# Reworking a nanobody against an Acinetobacter DUF3168 domain-containing protein

The target is a DUF3168 domain-containing protein from Acinetobacter: MSYLPIYKTLKQSPAVVAILGAEPRVYEDIAPVGATVPYVVWQDLGGKSLNYVDNMPADNDDVMYQLKVYDTNAERASEVRSVVRKALELYCYILNPRISGVDPPTKQYFRGFDASWIHEA

The starting nanobody, numbered sequentially rather than by an antibody scheme: QVQLVESGGGLVQAGGSLRLSCAASGSIGDEYVEGWYRQAPGKQRELVAAILSKGSTFYADSVKGRFTLSRDNAKNTVYLQMNSLKPEDTAVYYCNVADDNDYWGQGTQVTVSS

Predicted starting complex, target first:
């Protein structure tokens, strides 16, 4: 299980809560069967030390994650991605700003991004 | 910072229509959600309809097909057109704008008599 505070951080955003609910529909790794759209799934992509170039020990490793918004409407998935990304913008560096497609099993659109979590010492 | 003025509530017979208005003043950021919630006595407040800053909408299942949310950007006003009203739509309706902060109107009563 990842210890990234994605759920907690998104729950603090009034805009996210307005769309995804007060206990927001934000899930690690997999959503419940039949989850109400839109919903968010995120997954830990692992970490990497960024300090090797300057030969200094890192206080924390960067931890990368992928976040996807699923919806039956592609445009709405993209707009919800923007709301979610803004809610995280103080806590992340964007690595890949646009991930898009259709999930074959559910035939839902997804719109997402890859990011690195910024740790506060 | 953002102030919301609601209007358009009232008493209507089942099958009737009402149009709620929410005029916003003040400064709103780039990524925000505007919409309507409602709360009936003894129930939790629930989302009715929302519109995102770029225009996408979503609706509670209970109102889908009967209610339409629209925005007039020139007037900074969001409208909720409520058609085919049912007694179970009776509630206090609240306008909401959510960005980094959460702004609420004071509510307007909608009562649908059978």
């Amino acid at each position: 299980m990842s210890y990234l505070p994605i759920y907690k951080t998104l729950k603090q955003s009034p805009a996210v809560v307005a769309i995804l609910g007060a206990e927001p529909r934000v899930y690690e790794d997999i959503a419940p069967v039949g989850a109400t759209v839109p919903y968010v799934v995120w997954q830990d992509l692992g970490g990497k030390s960024l300090n090797y170039v300057d030969n200094m020990p890192a206080d924390n490793d960067d931890v990368m994650y992928q976040l996807k918004v699923y919806d039956t409407n592609a445009e709405r998935a993209s707009e919800v991605r923007s709301v979610v990304r803004k809610a995280l913008e103080l806590y992340c560096y964007i690595l890949n700003p646009r991930i898009s497609g259709v999930d074959p099993p559910t035939k839902q659109y997804f719109r997402g991004f890859d990011a690195s979590w910024i740790h506060e010492a | 910072q953002v102030q919301l003025v609601e209007s358009g509530g009232g008493l209507v017979q089942a099958g009737g229509s009402l149009r709620l208005s929410c005029a916003a003043s003040g400064s709103i950021g780039d990524e925000y959600v505007e919409g309507w919630y409602r709360q009936a006595p003894g129930k939790q407040r629930e989302l009715v309809a929302a519109i995102l800053s770029k225009g996408s909408t979503f609706y509670a299942d209970s109102v889908k097909g009967r209610f339409t949310l629209s925005r007039d950007n020139a007037k900074n006003t969001v409208y909720l057109q409520m058609n085919s009203l049912k007694p179970e739509d009776t509630a206090v309706y609240y306008c909401n704008v959510a960005d980094d902060n959460d702004y609420w109107g004071q509510g307007t009563q909608v009562t649908v008599s059978s």

None of these binders has been made or tested, so every structure and binding effect here is a computed prediction.

## 1. Val33 to Tyr, Thr57 to Asp, Phe58 to Leu

The binder's Val33, in CDR1, rests on target Ala15, Ala18 and Ile19. In CDR2, the Thr57 backbone hydrogen bonds to target Arg76, while Phe58 lies against target Ile19 and Arg76.

These replacements yield a binder predicted to grip far less firmly than the starting design, which remains the current lead. No reliable bound arrangement emerges. Tyrosine may be too bulky for valine's spot, but any of the three could be responsible.

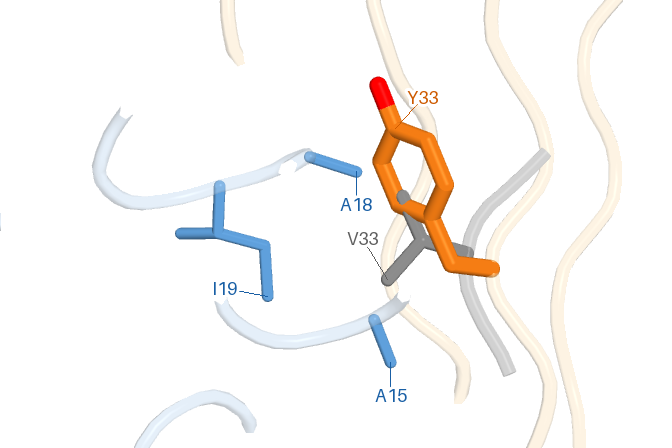
Val33 to Tyr, overlaid on the earlier design's pose, with the old side chain gray, the new one orange, and target Ala15, Ala18 and Ile19 blue. Throughout, dashed lines are the polar contacts of just the one model drawn; a bond that most other predictions lack is treated as absent in the text.

## 2. Phe58 to His, Asp102 to Asn

Binder Phe58 touches target Ile19 and Arg76, and Asp102, in CDR3, sits against target Pro14.

Predicted binding under this pair is improved, and the variant becomes the current lead. His58 keeps the contact with target Ile19 but leaves Arg76, and Asn102 stays on target Pro14. Binder Leu52 gains target Val80, while binder Val33 loses target Ile19. Either the smaller, more polar ring or the removal of a negative charge could be helping.

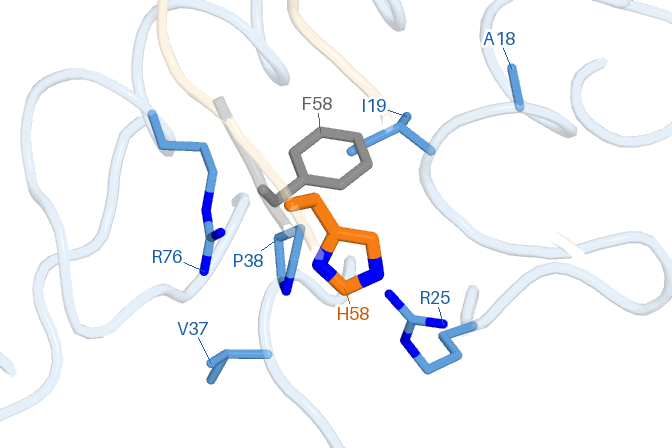
Phe58 to His, with target residues including Ile19, Pro38 and Arg76.

## 3. Ser53 to Tyr

Ser53, in the binder's CDR2, only grazes target Glu79.

With tyrosine there, the current lead is predicted to be outperformed, so Tyr53 is carried forward. It lies across target Glu79, Ser82 and Val83 and hydrogen bonds to Ser82. Binder Glu31 also reaches target Val83, and the binder's Gly55 backbone bonds to target Glu79. The ring probably covers helix surface that serine is too short to reach.

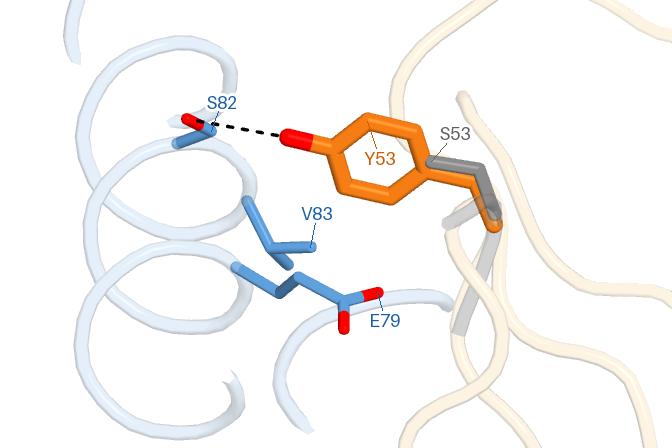
Ser53 to Tyr, with target Glu79, Ser82 and Val83.

## 4. Lys54 to Gly

Lys54, in CDR2, leans on target Glu79 and hydrogen bonds to it through the binder's backbone.

Glycine yields a binder expected to grip about as firmly as the current lead, which is kept. The packing disappears but the backbone bond survives, suggesting that the lysine side chain adds little despite the neighbouring negative charge.

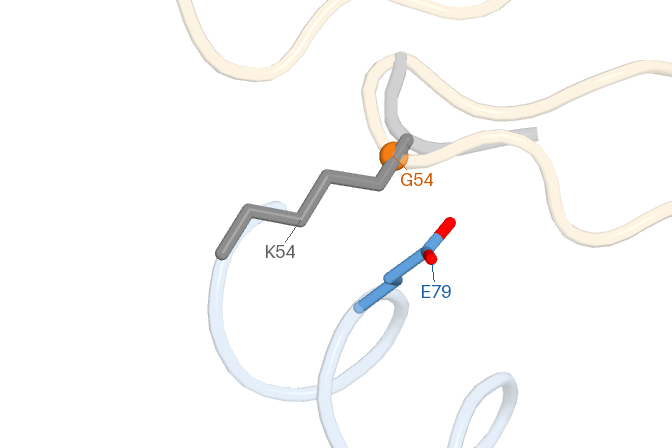
Lys54 to Gly, beside target Glu79.

## 5. Gly29 to Ser, Tyr53 to Trp, Asp99 to Trp

Gly29, in CDR1, has no consistent target contact, and binder Tyr53 covers target Glu79, Ser82 and Val83. Asp99, in CDR3, hydrogen bonds backbone to backbone with target Ala15.

Modelled binding is impaired, and the current lead stands. Trp53 covers the same residues and adds a backbone bond to target Glu79, but lacks the bond to Ser82. Trp99 leaves target Ala15 for Ser82, Val83 and Lys86, all of which binder Glu31 loses. That reshuffle may cost more than is recovered through new contacts, such as a salt bridge from binder Lys54 to target Glu75.

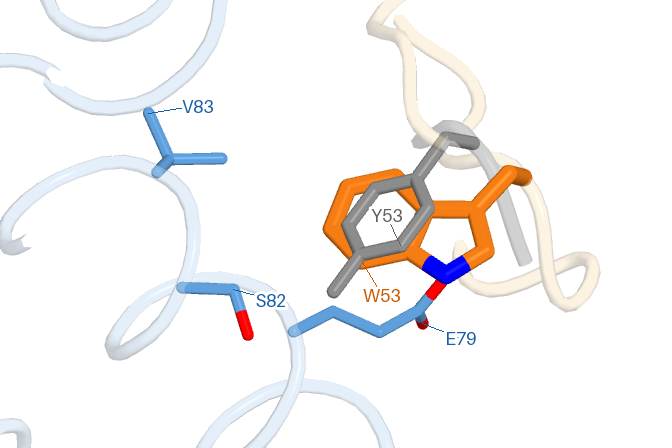
Tyr53 to Trp, with target Glu79, Ser82 and Val83.

## 6. Ala98 to Asn

Ala98, in CDR3, sits against target Pro14.

If this replacement goes ahead, the current lead is predicted to be the better binder by far, so alanine stays. Asn98 touches target Pro14 and Ala15, but binder Glu31 loses target Val83 and Lys86, and binder Val33 trades target Ala18 for Ile19 and Val83. The larger, polar side chain seems to shift how CDR1 meets the target.

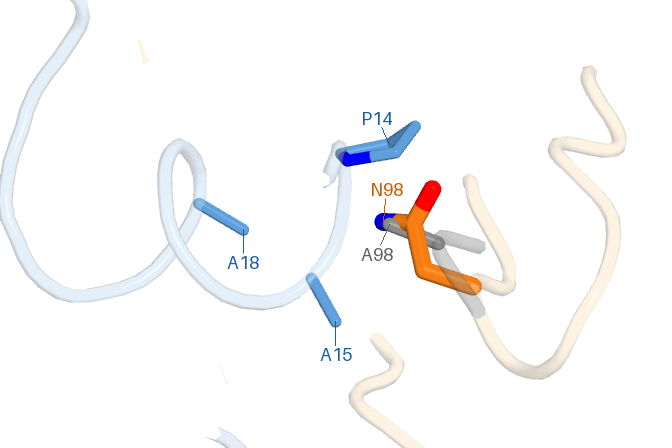
Ala98 to Asn, with target Pro14, Ala15 and Ala18.

## 7. Asp30 to Glu, Glu31 to Tyr, Ser56 to Pro

In CDR1, the Asp30 backbone bonds to target Lys86, and Glu31 lies on target Ser82, Val83 and Lys86. Ser56, in CDR2, touches target Arg76 and bonds to Glu79 through its backbone and hydroxyl.

The trio yields a binder with a far weaker predicted grip than the current lead and is dropped. The model finds no convincing placement. Proline has neither a backbone NH nor a hydroxyl to offer target Glu79, which makes it a suspect, though its effect is not isolated.

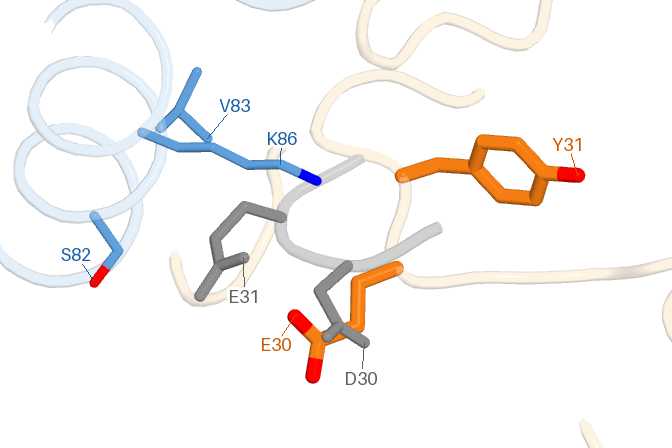
Glu31 to Tyr and Asp30 to Glu, overlaid on the earlier design's pose, with target Ser82, Val83 and Lys86.

## 8. Leu52 to Ile

Leu52, in CDR2, nestles among target Ile19, Glu79 and Val80.

Computed binding under this replacement is impaired, so leucine stays. Ile52 exchanges target Val80 for Arg76. Target Ile19 gains binder Val33 but loses binder His58, and binder Asp99 loses its bond to target Ala15. Branching closer to the backbone probably fits this site less well, even with similar hydrophobicity.

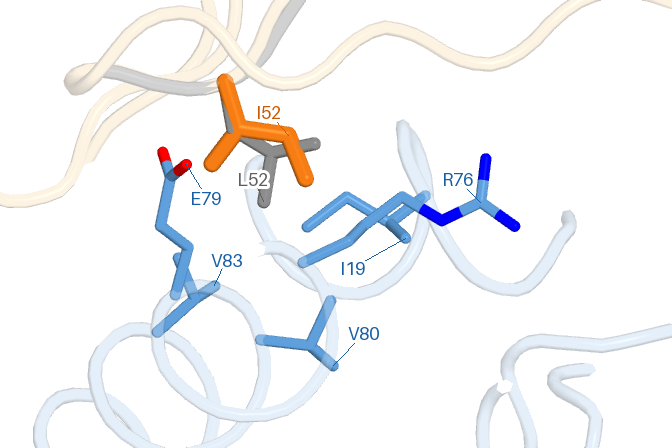
Leu52 to Ile, with target Ile19, Arg76, Glu79, Val80 and Val83.

## 9. Ser56 to Asn, His58 to Tyr, Asp100 to Gly

Binder Ser56 engages target Arg76 and Glu79, and binder His58 rests on target Ile19. Asp100, in CDR3, just brushes target Pro14 and Lys86.

Against this variant, the current lead is expected to remain much the better binder. Asn56 adds a hydrogen bond to target Asn73 and contact with Glu75, Tyr58 adds target Pro38, and Gly100 skims target Pro14. However, the backbone bonds from binder Gly55 to target Glu79 and from binder Asp99 to target Ala15 vanish. Those losses may outweigh the additions.

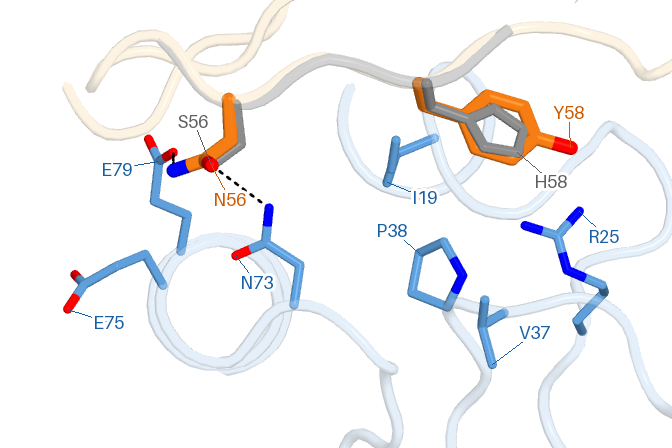
Ser56 to Asn and His58 to Tyr, with target residues including Ile19, Pro38, Asn73, Glu75 and Glu79.

## 10. Lys54 to Asn, Thr57 to Trp, His58 to Tyr

These CDR2 residues meet target Glu79, Arg76 and Ile19, respectively.

Replacing them yields a binder predicted to hold on far less firmly than the current lead, which is retained. With no trustworthy bound structure, contacts cannot explain why. Tyr58 also appears in variant 9, but again alongside other replacements.

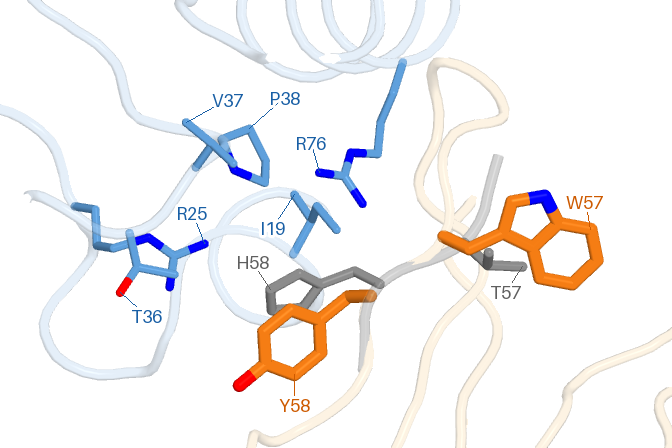
His58 to Tyr and Thr57 to Trp, overlaid on the earlier design's pose, with target residues including Ile19, Pro38 and Arg76.

## 11. Asp30 to Tyr, Ala50 to His

The binder's Asp30 backbone bonds to target Lys86, while Ala50, in CDR2, hardly reaches target Ala18 and Ile19.

Predicted binding is impaired, and neither replacement is kept. Tyr30 loses the backbone bond, and His50 makes no more contact than alanine. Binder Val33 takes over from His58 on target Ile19, and binder Asp100 gains a salt bridge to target Lys86. The added bulk seems to disturb neighbours while contributing little itself.

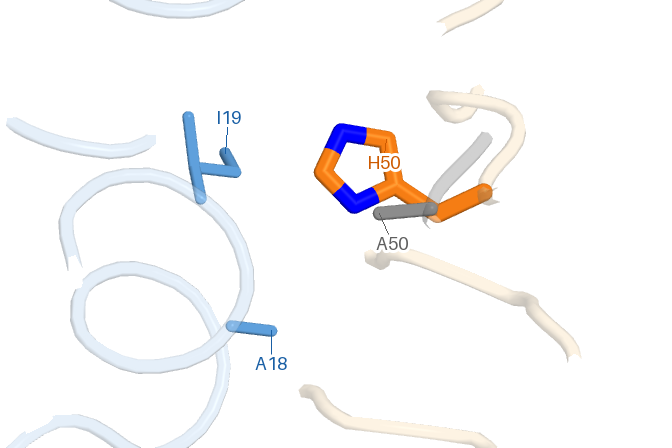
Ala50 to His, with target Ala18 and Ile19.

## 12. Ser56 to Asp, His58 to Lys

Binder Ser56 touches target Arg76 and hydrogen bonds to Glu79, and binder His58 contacts target Ile19.

If both go ahead, the current lead is predicted to be far the better binder, so it stays. The variant settles into no dependable position. Aspartate could be repelled by target Glu79, and lysine may sit poorly near target Arg76, but the two effects cannot be separated.

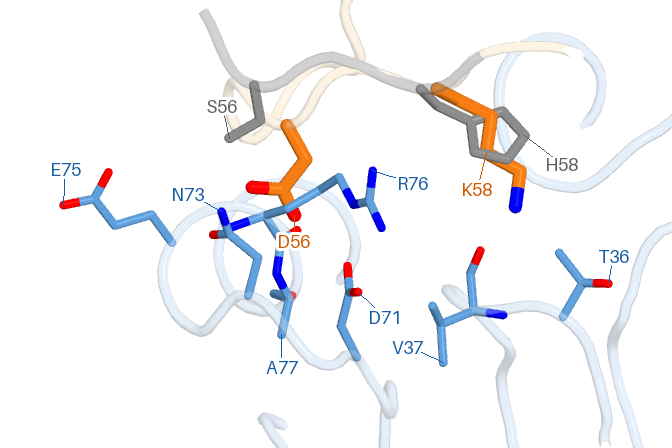
His58 to Lys and Ser56 to Asp, overlaid on the earlier design's pose, with target residues including Val37, Asn73, Glu75 and Arg76.

## 13. Asn102 to Arg

Binder Asn102 lies against target Pro14.

Arginine yields a binder modelled to grip about as firmly as the current lead, so asparagine stays. Arg102 keeps that contact and adds a hydrogen bond to the target's Pro14 backbone. The cost of ordering a long, flexible side chain may cancel the gain.

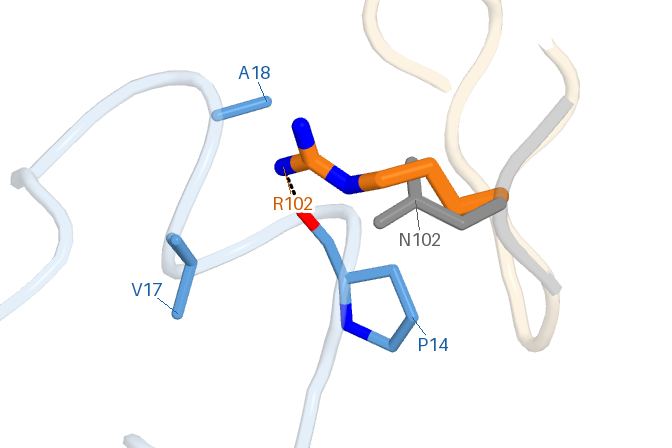
Asn102 to Arg, with target Pro14, Val17 and Ala18.

## 14. Gly29 to Ser, Glu31 to Ile, Lys54 to Gly

Binder Gly29 has no regular partner, binder Glu31 lies on target Ser82, Val83 and Lys86, and binder Lys54 engages target Glu79.

Computed binding under these replacements is improved, and all three enter the current lead. Ile31 covers the same patch as glutamate, Ser29 grazes target Lys86, and Gly54 keeps its backbone bond. Binder Asp100 gains a salt bridge to target Lys86, while binder Tyr53 loses target Val83 and binder Gly55 loses its bond to target Glu79.

Isoleucine plausibly suits the target's hydrophobic Val83, and removing glutamate may free target Lys86 for binder Asp100. Gly54 alone makes little predicted difference, but Ile31 and Ser29 are never tried singly, so the credit belongs to the set.

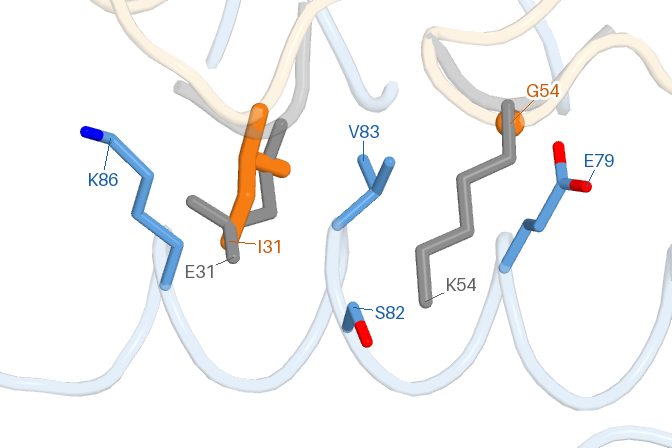
Glu31 to Ile and Lys54 to Gly, with target Glu79, Ser82, Val83 and Lys86.

## 15. Leu52 to Asp

Binder Leu52 now touches target Ile19, Arg76, Glu79 and Val80.

If aspartate goes in, the current lead is expected to bind far better than the variant, so leucine is kept. No credible complex emerges. The likely problem is burying a negative charge among hydrophobic groups and next to target Glu79.

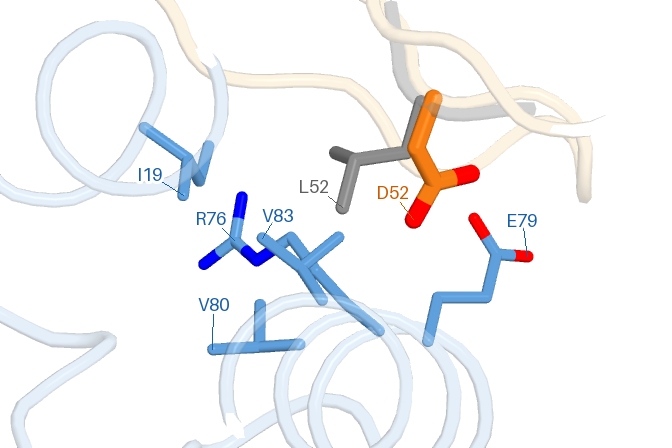
Leu52 to Asp, overlaid on the earlier design's pose, with target Ile19, Arg76, Glu79, Val80 and Val83.

## 16. Ile31 to Tyr, Val33 to Ala

In CDR1, Ile31 covers target Ser82, Val83 and Lys86, and Val33 rests on target Ala15 and Ala18.

The pair yields a binder predicted to grip far less firmly than the current lead and is set aside. Tyr31 keeps the same partners and binder Tyr53 regains target Val83, but Ala33 touches target Ile19 instead of Ala15 and Ala18. Alanine may leave a gap, tyrosine may crowd its patch, or both.

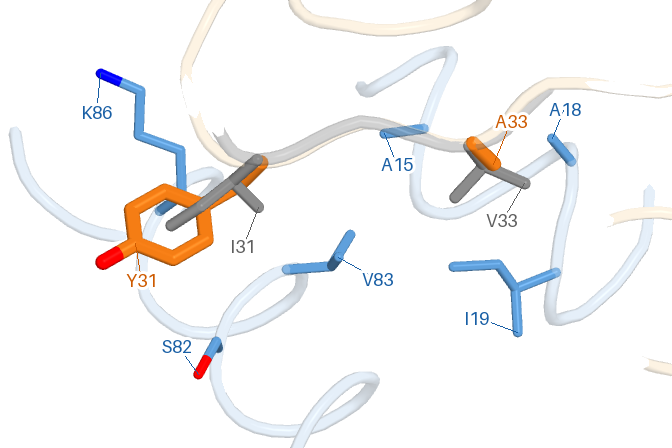
Ile31 to Tyr and Val33 to Ala, with target Ala15, Ala18, Ile19, Ser82, Val83 and Lys86.

## 17. Asp99 to Pro

The backbone of binder Asp99 hydrogen bonds to that of target Ala15.

Predicted binding under this replacement is severely impaired, and the current lead holds. The variant cannot be placed on the target with confidence. Proline lacks an amide hydrogen and restricts backbone angles, so it probably breaks that bond or reshapes CDR3.

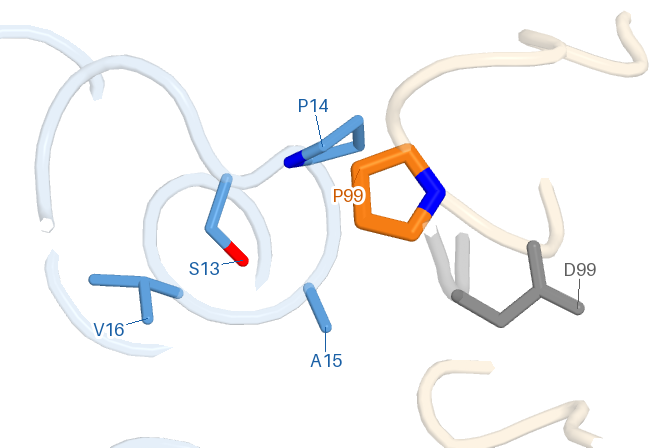
Asp99 to Pro, overlaid on the earlier design's pose, with target Ser13, Pro14, Ala15 and Val16.

## What the predictions favor

The best design overall is variant 14, predicted to bind far better than the start and with a confidently modelled interface. It carries Gly29 to Ser, Glu31 to Ile, Ser53 to Tyr, Lys54 to Gly, Phe58 to His and Asp102 to Asn.

Its sequence: QVQLVESGGGLVQAGGSLRLSCAASGSISDIYVEGWYRQAPGKQRELVAAILYGGSTHYADSVKGRFTLSRDNAKNTVYLQMNSLKPEDTAVYYCNVADDNNYWGQGTQVTVSS

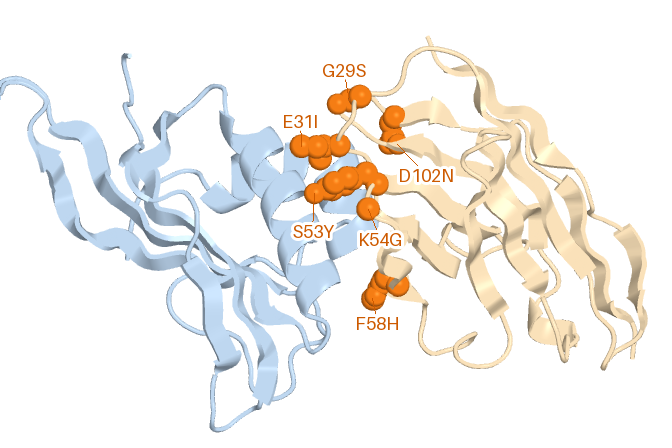
The final complex, with the target pale blue, the binder pale orange, and side chains that differ from the start as orange spheres.

The predictions favor a CDR2 fitted closely to the target helix bearing Arg76, Glu79 and Ser82. Binder position 52 prefers leucine, even over isoleucine, against target Ile19 and Val80. Position 53 benefits from tyrosine's ring and hydroxyl, the only predicted gain traced to a single replacement. Binder Ser56 and the backbones at 54 and 57 supply hydrogen bonds to target Glu79 and Arg76, while binder His58 rests on target Ile19.

In CDR1, the favored design puts medium-sized hydrophobic side chains at 31 and 33, facing target Val83 and target Ala15 and Ala18, respectively. In CDR3, it keeps a small Ala98 on target Pro14, a backbone at 99 able to bond with target Ala15, and an acidic Asp100 paired with target Lys86. Binder positions 54 and 102 tolerate quite different side chains.

The predictions argue most clearly against aspartate at binder position 52, asparagine at 98 and proline at 99. Large aromatics at 31 or 33 and departures from Ser56 also look risky, though they appear only in combinations. Above all, avoid adding contacts at the expense of the existing hydrophobic fit and backbone hydrogen bonds.